The target is a protein from the fungal family Physalacriaceae, related to nuclear receptor 2C2-associated protein, and the sequence used may be just one domain of it.

Target sequence: MPLAGPETCWTSQQGLPQFVQLAFPATTSPQTLSITFQGGFVGTECHLQVPDEAGKWTTAQTVYPEDVNRAQEFELDPAKFHEISALKIVMVASSDFFGRITIYNIELR

The binder is a 77-residue minibinder that starts as: GYFFAIMGNENNLIIIRGEIDKDGVYKFKISKEAQEVYEKYPDKLQKAWEKYAKKGDFKKFAKEVQKIFEKYEKEKQ

Modelled complex:
Amino acid sequence: MPLAGPETCWTSQQGLPQFVQLAFPATTSPQTLSITFQGGFVGTECHLQVPDEAGKWTTAQTVYPEDVNRAQEFELDPAKFHEISALKIVMVASSDFFGRITIYNIELR
Amino acid sequence: GYFFAIMGNENNLIIIRGEIDKDGVYKFKISKEAQEVYEKYPDKLQKAWEKYAKKGDFKKFAKEVQKIFEKYEKEKQ
């Protein structure tokens, strides 16, 4: 059971969209994204964006996390997530009325 | 190895260092210690984002932020 607390999570300001942008020191080809939210503060529609050749963020995949506390895994399209230098998770919807999002953990495999 | 997460929006960012484990898994957890670097160097981190990450230069962003984290680690002990 995950424990909620400010020392163990990130809570966004209210309002949408909010993002998490991962910057890699070298390119990587991830296969699975795992996110753990706080139930009631879940990013329920996430646009997974990667830079194109011009450096513009382009949505490679969209995922719809459930409003639960447990870690949720999403398989990534290998054709879209090959040798990427960055990943931007744009959260455009929230289960919270004020558009807040709380994240405990992110893993990329 | 290390990578960096930028969380929030353009006007209110937090930057956290994540680790790449022996199996190649990119992991980070948000903690009090992870936030201490941002609290100590908020202007440096914001400027690094504006100069590099906002403009798509993620390799230079990662290198610059790693220097800031190394400075914090040296000053702590």

The site lies mainly along the target's strands at Gln18 to Ala23 and Tyr104 to Arg109, together with nearby loops. Structures and effects here are all computational: a prediction, not an assay, decides each outcome. Each round makes its replacements on the baseline, the best design so far. The first baseline is the starting design, which cannot be placed reliably on the target.

Does G8F reduce predicted binding to the target? No, it stays about the same. Binder Gly8 sits in a loop, where phenylalanine trades flexibility for a large nonpolar ring. Neither version finds a convincing position on the target, so there are no contacts to compare, and the baseline stands.

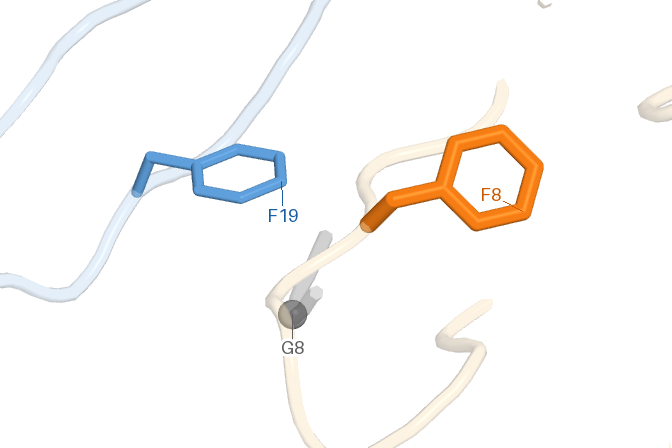
G8F near target Phe19, with the old binder laid onto the new pose, the old side chain in gray, the new one in orange and target residues in blue. In every panel, a dashed line is a polar contact in that particular model; the text goes by what most predictions agree on, which may be fewer bonds.

Would you estimate that M7F with I30V improves, impairs or maintains binding? It likely maintains the predicted level. The pair puts a ring in the binder's first strand and shortens a side chain in the loop after its third strand. The binding arrangement remains uncertain, and neither replacement is kept.

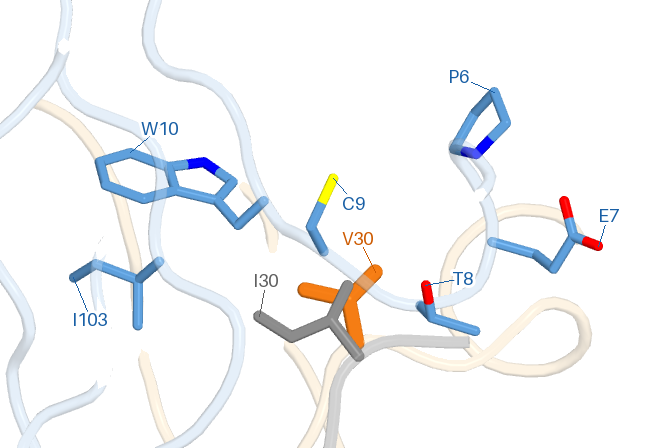
I30V beside target Thr8, Cys9, Trp10 and Ile103.

How does I30V with Q35Y change predicted affinity? It probably raises it a great deal, and the binder now takes a definite position. Its Val30 rests against target Thr8, Cys9 and Trp10 and forms a backbone hydrogen bond with target Tyr104. Tyr35, in the binder's first helix, hydrogen-bonds to the backbone of target Cys9. A compact nonpolar group and a long-reaching hydroxyl plausibly anchor this loop together. I30V brought no gain alongside M7F, but Q35Y is never tested alone, so the credit stays with the pair. Both enter the baseline.

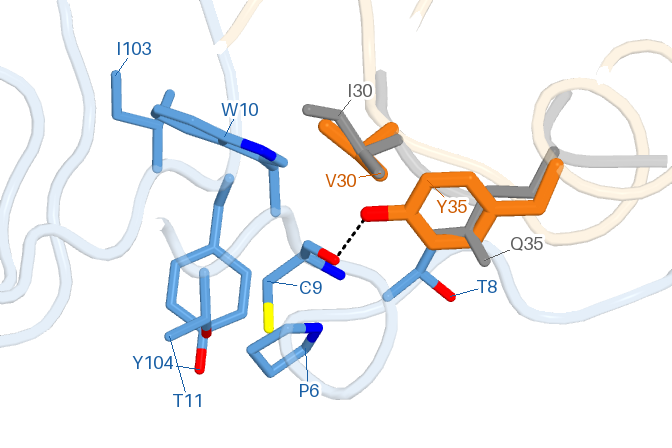
I30V and Q35Y with target Thr8, Cys9, Trp10 and Tyr104.

V25T with K27R: keep or toss, binding-wise? Toss, since predicted binding worsens. Both sit in the binder's third strand. Thr25 lies against target Arg109 as valine did, while Arg27 retains lysine's contact with target Glu107 and adds a salt bridge. That attractive-looking bond is not enough to carry the pair, though either replacement could be responsible for the loss.

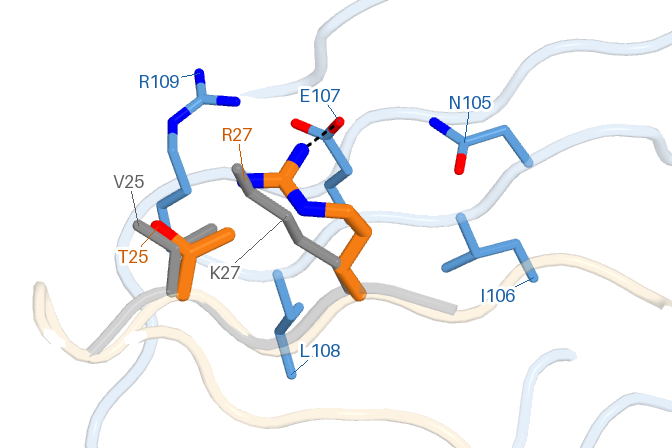
V25T and K27R facing target Glu107, Leu108 and Arg109.

Is V25S tolerated without loss of affinity? No, the prediction is for weaker binding. Serine still touches target Arg109, and binder Leu13 gains contact with target Phe19. Valine may simply suit the spot better, because it favors strand geometry and offers nonpolar surface to the hydrocarbon stem of arginine. That reading also fits the threonine result. Val25 stays.

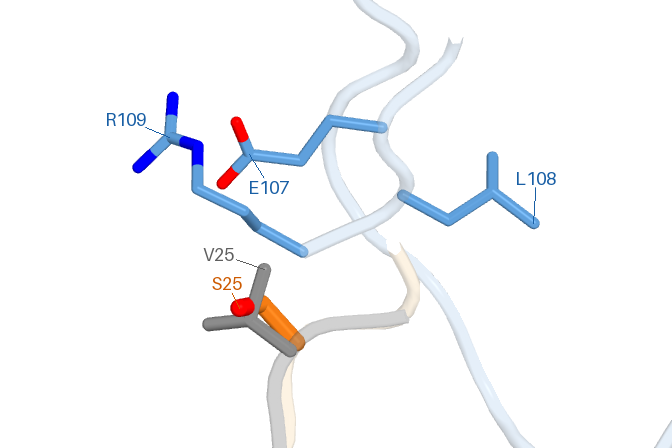
V25S beside target Glu107, Leu108 and Arg109.

If we swap in K29G and S31A, does the binder hold onto the target any differently? Yes, its predicted hold is far weaker, and it no longer settles reliably. Binder Lys29 only grazed target Tyr104 and Asn105, and binder Ser31 only grazed target Thr8, which hardly explains such a loss. They flank Val30, however, so a flexible glycine or a missing hydroxyl may unsettle that stretch of backbone. Both are dropped.

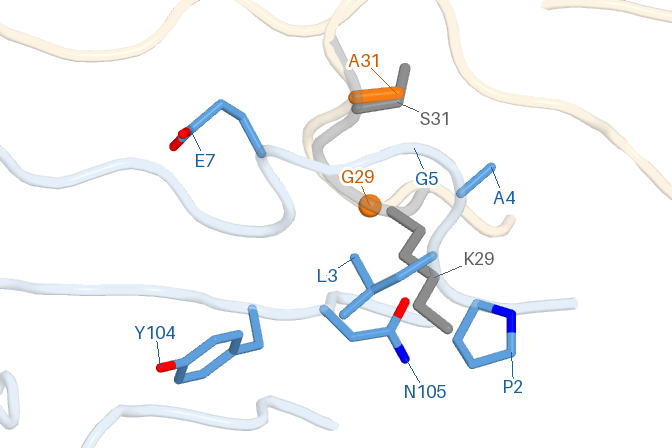
K29G and S31A near target Glu7, Tyr104 and Asn105.

Does F4Y with F28L reduce predicted binding? No, it increases it. In the binder's first strand, Tyr4 preserves the backbone hydrogen bond to target Ala23. In the third, Leu28 preserves both the backbone bond and the side-chain contact with target Ile106, but gives up phenylalanine's contacts with target Val20 and Leu22. A smaller side chain might let the strands seat more comfortably, although the contacts do not explain the gain and neither replacement is isolated. Both join the baseline.

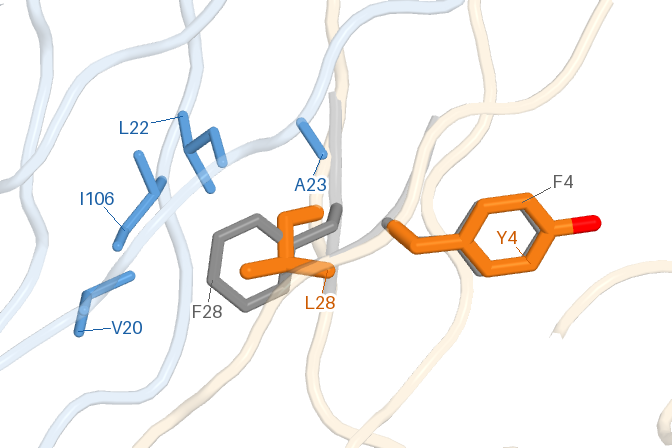
F4Y and F28L with target Val20, Leu22, Ala23 and Ile106.

What is your estimate for M7F with V25Y: improved, impaired or maintained binding? Likely impaired, and by a large predicted margin. Binder Met7 nestles among target Trp10, Val20 and Ile103, whereas phenylalanine meets Trp10, Val20 and Ile106. Binder Tyr25 still lies against target Arg109. New contacts appear elsewhere, including a hydrogen bond from binder Asn12 to target Gln13, yet one or both rings may fit awkwardly. The baseline is unchanged.

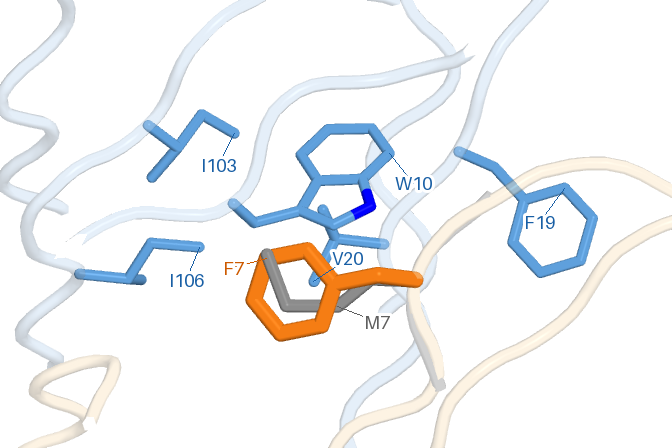
M7F among target Trp10, Val20, Ile103 and Ile106.

How does F3M with Y26F change affinity? It probably lowers the predicted affinity. Phe3, in the binder's first strand, covers target Leu22 and Phe24, but methionine reaches only Leu22. Binder Phe26 keeps tyrosine's contacts with target Phe24, Thr28 and Leu108, including the backbone bond to Leu108. Losing the ring-to-ring contact at position 3 is a plausible cause, though the lost hydroxyl at 26 could also matter. Neither is carried forward.

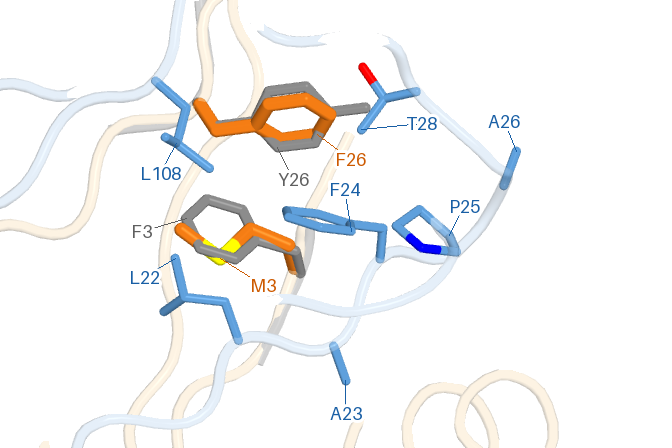
F3M and Y26F around target Leu22, Phe24, Thr28 and Leu108.

Keep or toss Y38I, as far as binding goes? Toss, because it is predicted to bind less well. Neither residue at this position in the binder's first helix makes lasting contact with the target. Elsewhere, despite some gains, binder Val30 loses its backbone bond to target Tyr104, and binder Met7 and Ile20 lose target Ile103 and Pro25, respectively. Tyr38 may therefore support the binder's own shape.

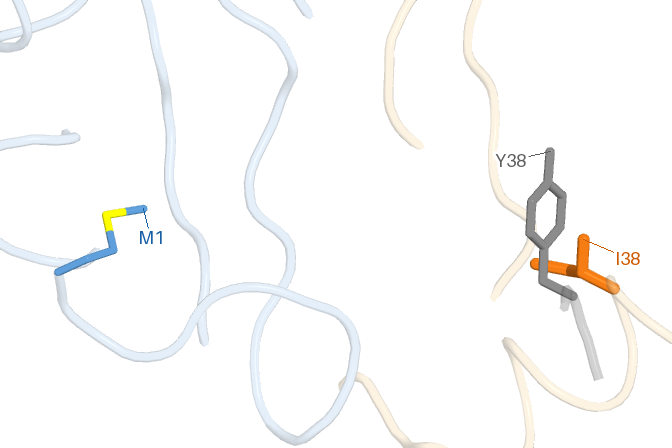
Y38I near target Met1.

Is Y2F tolerated without loss of affinity? Yes, predicted affinity is essentially unchanged. Near the start of the binder's first strand, either ring just brushes target Pro25, so the hydroxyl seems to contribute little. With nothing gained, the baseline retains Tyr2.

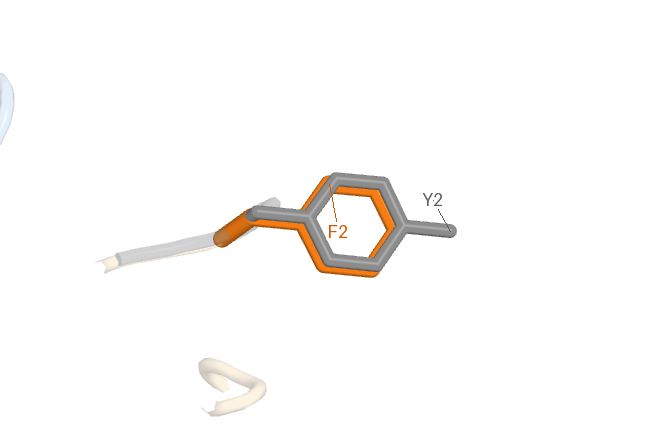
Y2F, with no target residue close enough to be drawn.

With M7E swapped in, does the binder hold on any differently? Yes, it is predicted to lose much of its hold, and its placement becomes uncertain. Binder Met7 occupied the nonpolar patch formed by target Trp10, Val20 and Ile103. Glutamate brings a charge that is costly to remove from water, and this patch probably offers it no partner. Methionine stays.

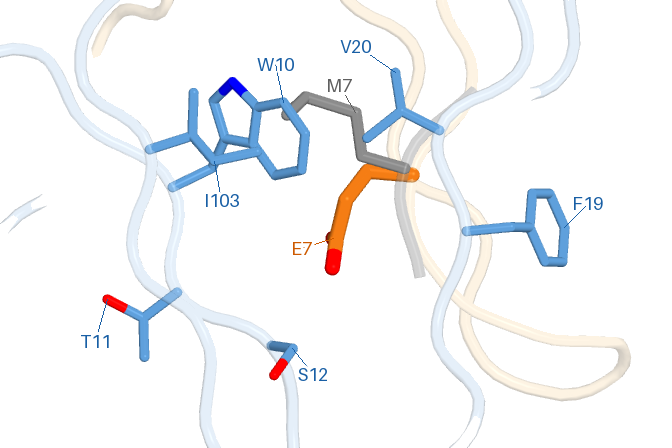
M7E with target Trp10, Val20 and Ile103.

Does G8T with Y38M reduce predicted binding? Yes, sharply. Binder Thr8 keeps glycine's backbone bond to target Phe19 and adds contact with that residue, while Met38, like tyrosine, stays clear of the target. Other contacts rearrange: binder Ile6 loses target Phe19, Ile20 loses target Pro25, and Val30 loses target Trp10. The loop may need glycine's backbone freedom, but replacing Tyr38 has already proved costly, so the blame cannot be divided. Both are discarded.

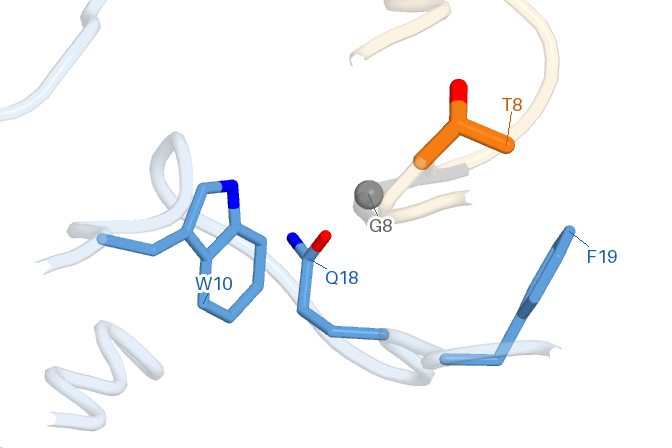
G8T beside target Trp10, Gln18 and Phe19.

Would you expect Y26V to improve, impair or maintain binding? It likely impairs it, going by the prediction. Valine preserves the backbone bond to target Leu108 and still touches Leu108 and Phe24, but no longer reaches target Thr28. Strand pairing alone appears insufficient here, and the longer aromatic side chain probably covers this surface better. Binder Tyr26 remains.

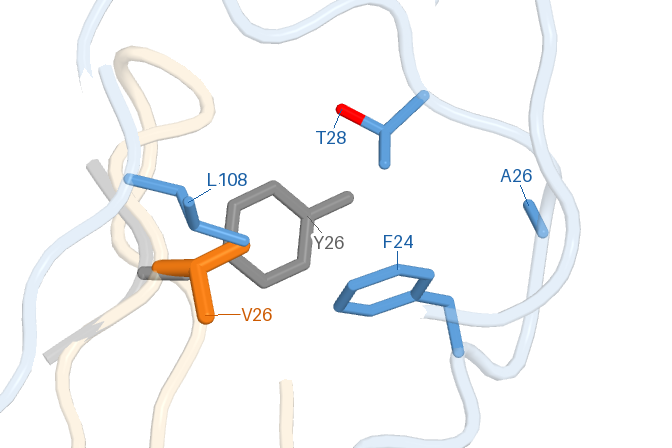
Y26V facing target Phe24, Thr28 and Leu108.

How does A5G change predicted affinity? It probably lowers it a great deal. Position 5, in the binder's first strand, only skims target Gln21 and Leu22 either way. The losses lie elsewhere: binder Met7 leaves target Ile103, Tyr26 stops resting against target Leu108, and Val30 loses its backbone bond to target Tyr104. Glycine tends to destabilize strands, which could explain such scattered effects. Ala5 is retained.

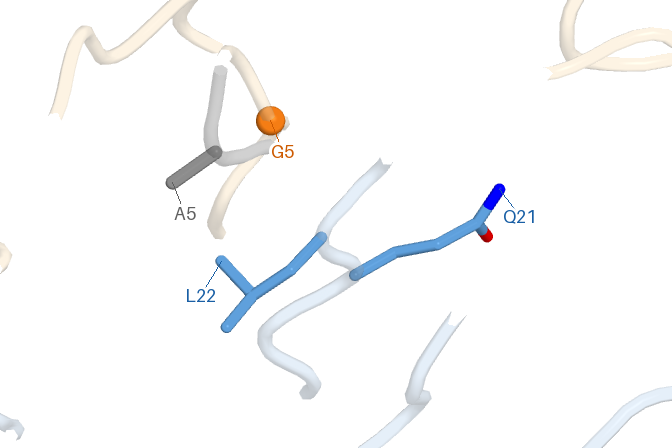
A5G beside target Gln21 and Leu22.

M7F on its own: keep or toss? Toss, as predicted binding worsens. The ring again meets target Trp10 and Val20 and exchanges Ile103 for Ile106. Since both residues are nonpolar, methionine's advantage probably lies in its slim, flexible shape. The drop is smaller than with V25Y included, suggesting that tyrosine at binder position 25 carries its own cost.

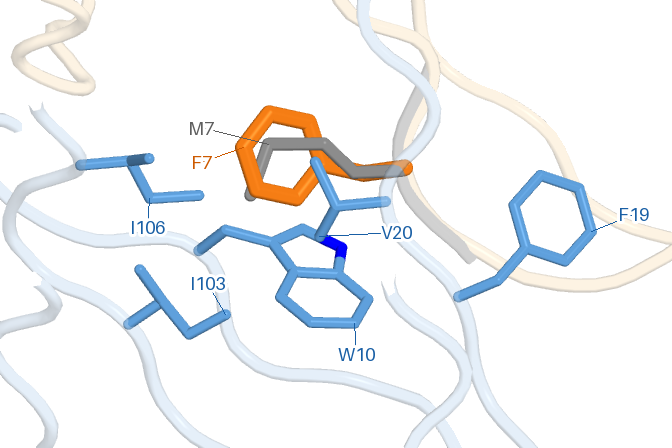
M7F with target Trp10, Val20, Ile103 and Ile106.

Is A62V tolerated without loss of affinity? Yes, and predicted affinity even improves greatly. Ala62, in the binder's third helix, has no consistent contact with the target, but valine reaches target Ala23, Phe24 and Pro25. Its extra methyl groups probably fill a gap over this nonpolar surface. Binder Asn9 and Tyr26 also gain hydrogen bonds to target Gln18 and Thr28, respectively. Binder Met7 loses target Ile103, so that particular contact seems dispensable. A62V enters the baseline.

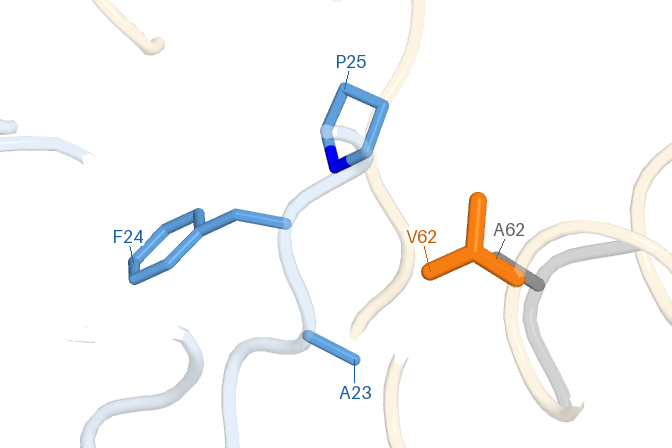
A62V facing target Ala23, Phe24 and Pro25.

If we swap in N9D and S31T, does the binder's hold change? Not really, it is predicted to be much as before. Both are conservative replacements in binder loops. Asp9 keeps asparagine's hydrogen bond to target Gln18 and also leans against it. Thr31 brushes target Thr8, where serine brushed both Glu7 and Thr8. These positions seem to accept similar polar groups, and the baseline stands.

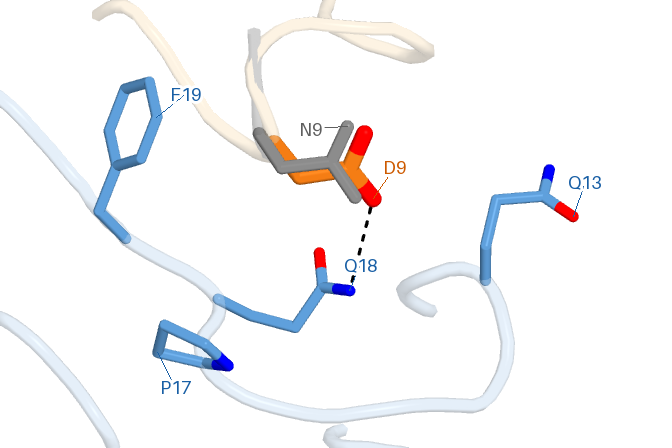
N9D near target Gln13, Pro17, Gln18 and Phe19.

Does A53L reduce predicted binding? Yes, by a wide margin. Ala53, in the binder's second helix, lightly touches target Gln21, while leucine makes no persistent target contact. Binder Trp49 and Tyr52 gain contacts, but Phe3 loses target Leu22, Phe58 loses target Pro51, and Asn9 loses its hydrogen bond to target Gln18. The extra bulk may shift the helices and disturb the wider fit. Alanine stays.

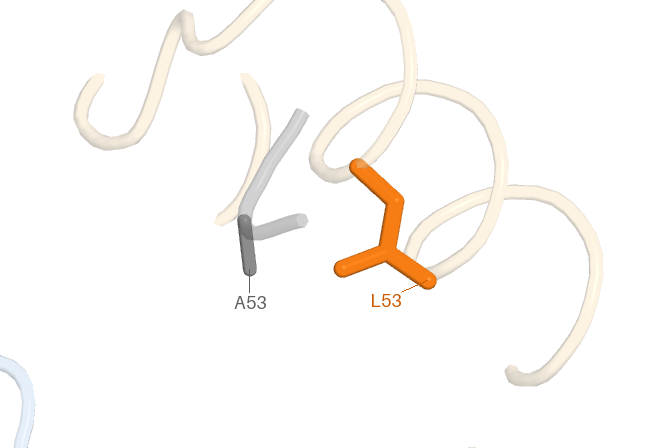
A53L with the old binder laid onto the new pose and no target residue close enough to be drawn.

The best design overall is the one from the A62V round, which carries F4Y, F28L, I30V, Q35Y and A62V. It has a confidently modelled interface and is predicted to bind far better than the start.

Final sequence: GYFYAIMGNENNLIIIRGEIDKDGVYKLKVSKEAYEVYEKYPDKLQKAWEKYAKKGDFKKFVKEVQKIFEKYEKEKQ

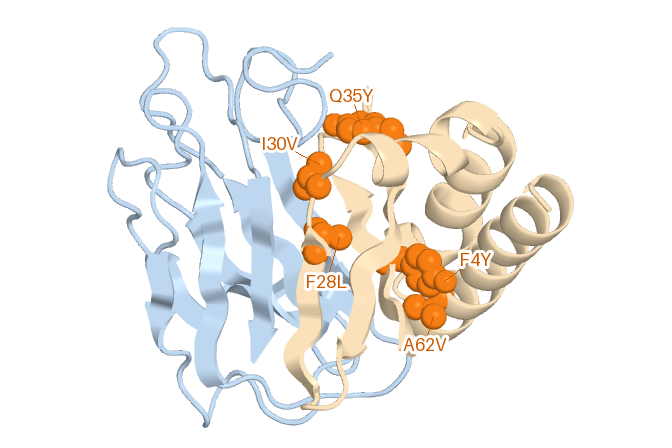
The whole final complex, with the target in pale blue, the binder in pale orange and side chains that differ from the start as orange spheres.

For this target, the predictions favor a binder that pairs its backbone with two target strands. Binder Tyr4, Ile6 and Gly8 bond to target Ala23, Gln21 and Phe19, while binder Tyr26, Leu28 and Val30 bond to target Leu108, Ile106 and Tyr104. Nonpolar side chains of suitable size complete the fit: flexible Met7 against target Trp10 and Val20, aromatic Phe3 and Tyr26 around target Phe24, compact Val25 beside target Arg109, and Val62 over target Ala23 to Pro25. Binder Val30 and Tyr35, favored as a pair, engage the target loop around Cys9. Binder Phe58 also contacts target Pro51, Trp57 and Ala86, though no round tests it.

The predictions allow conservative changes at binder positions 2, 9 and 31. They disfavor a charge or a ring at 7, serine at 25, a short side chain at 26, glycine at 5, bulk at 53 and the loss of Tyr38. Residues that hardly touch the target can still matter, probably because they hold the binding strands and helices in place.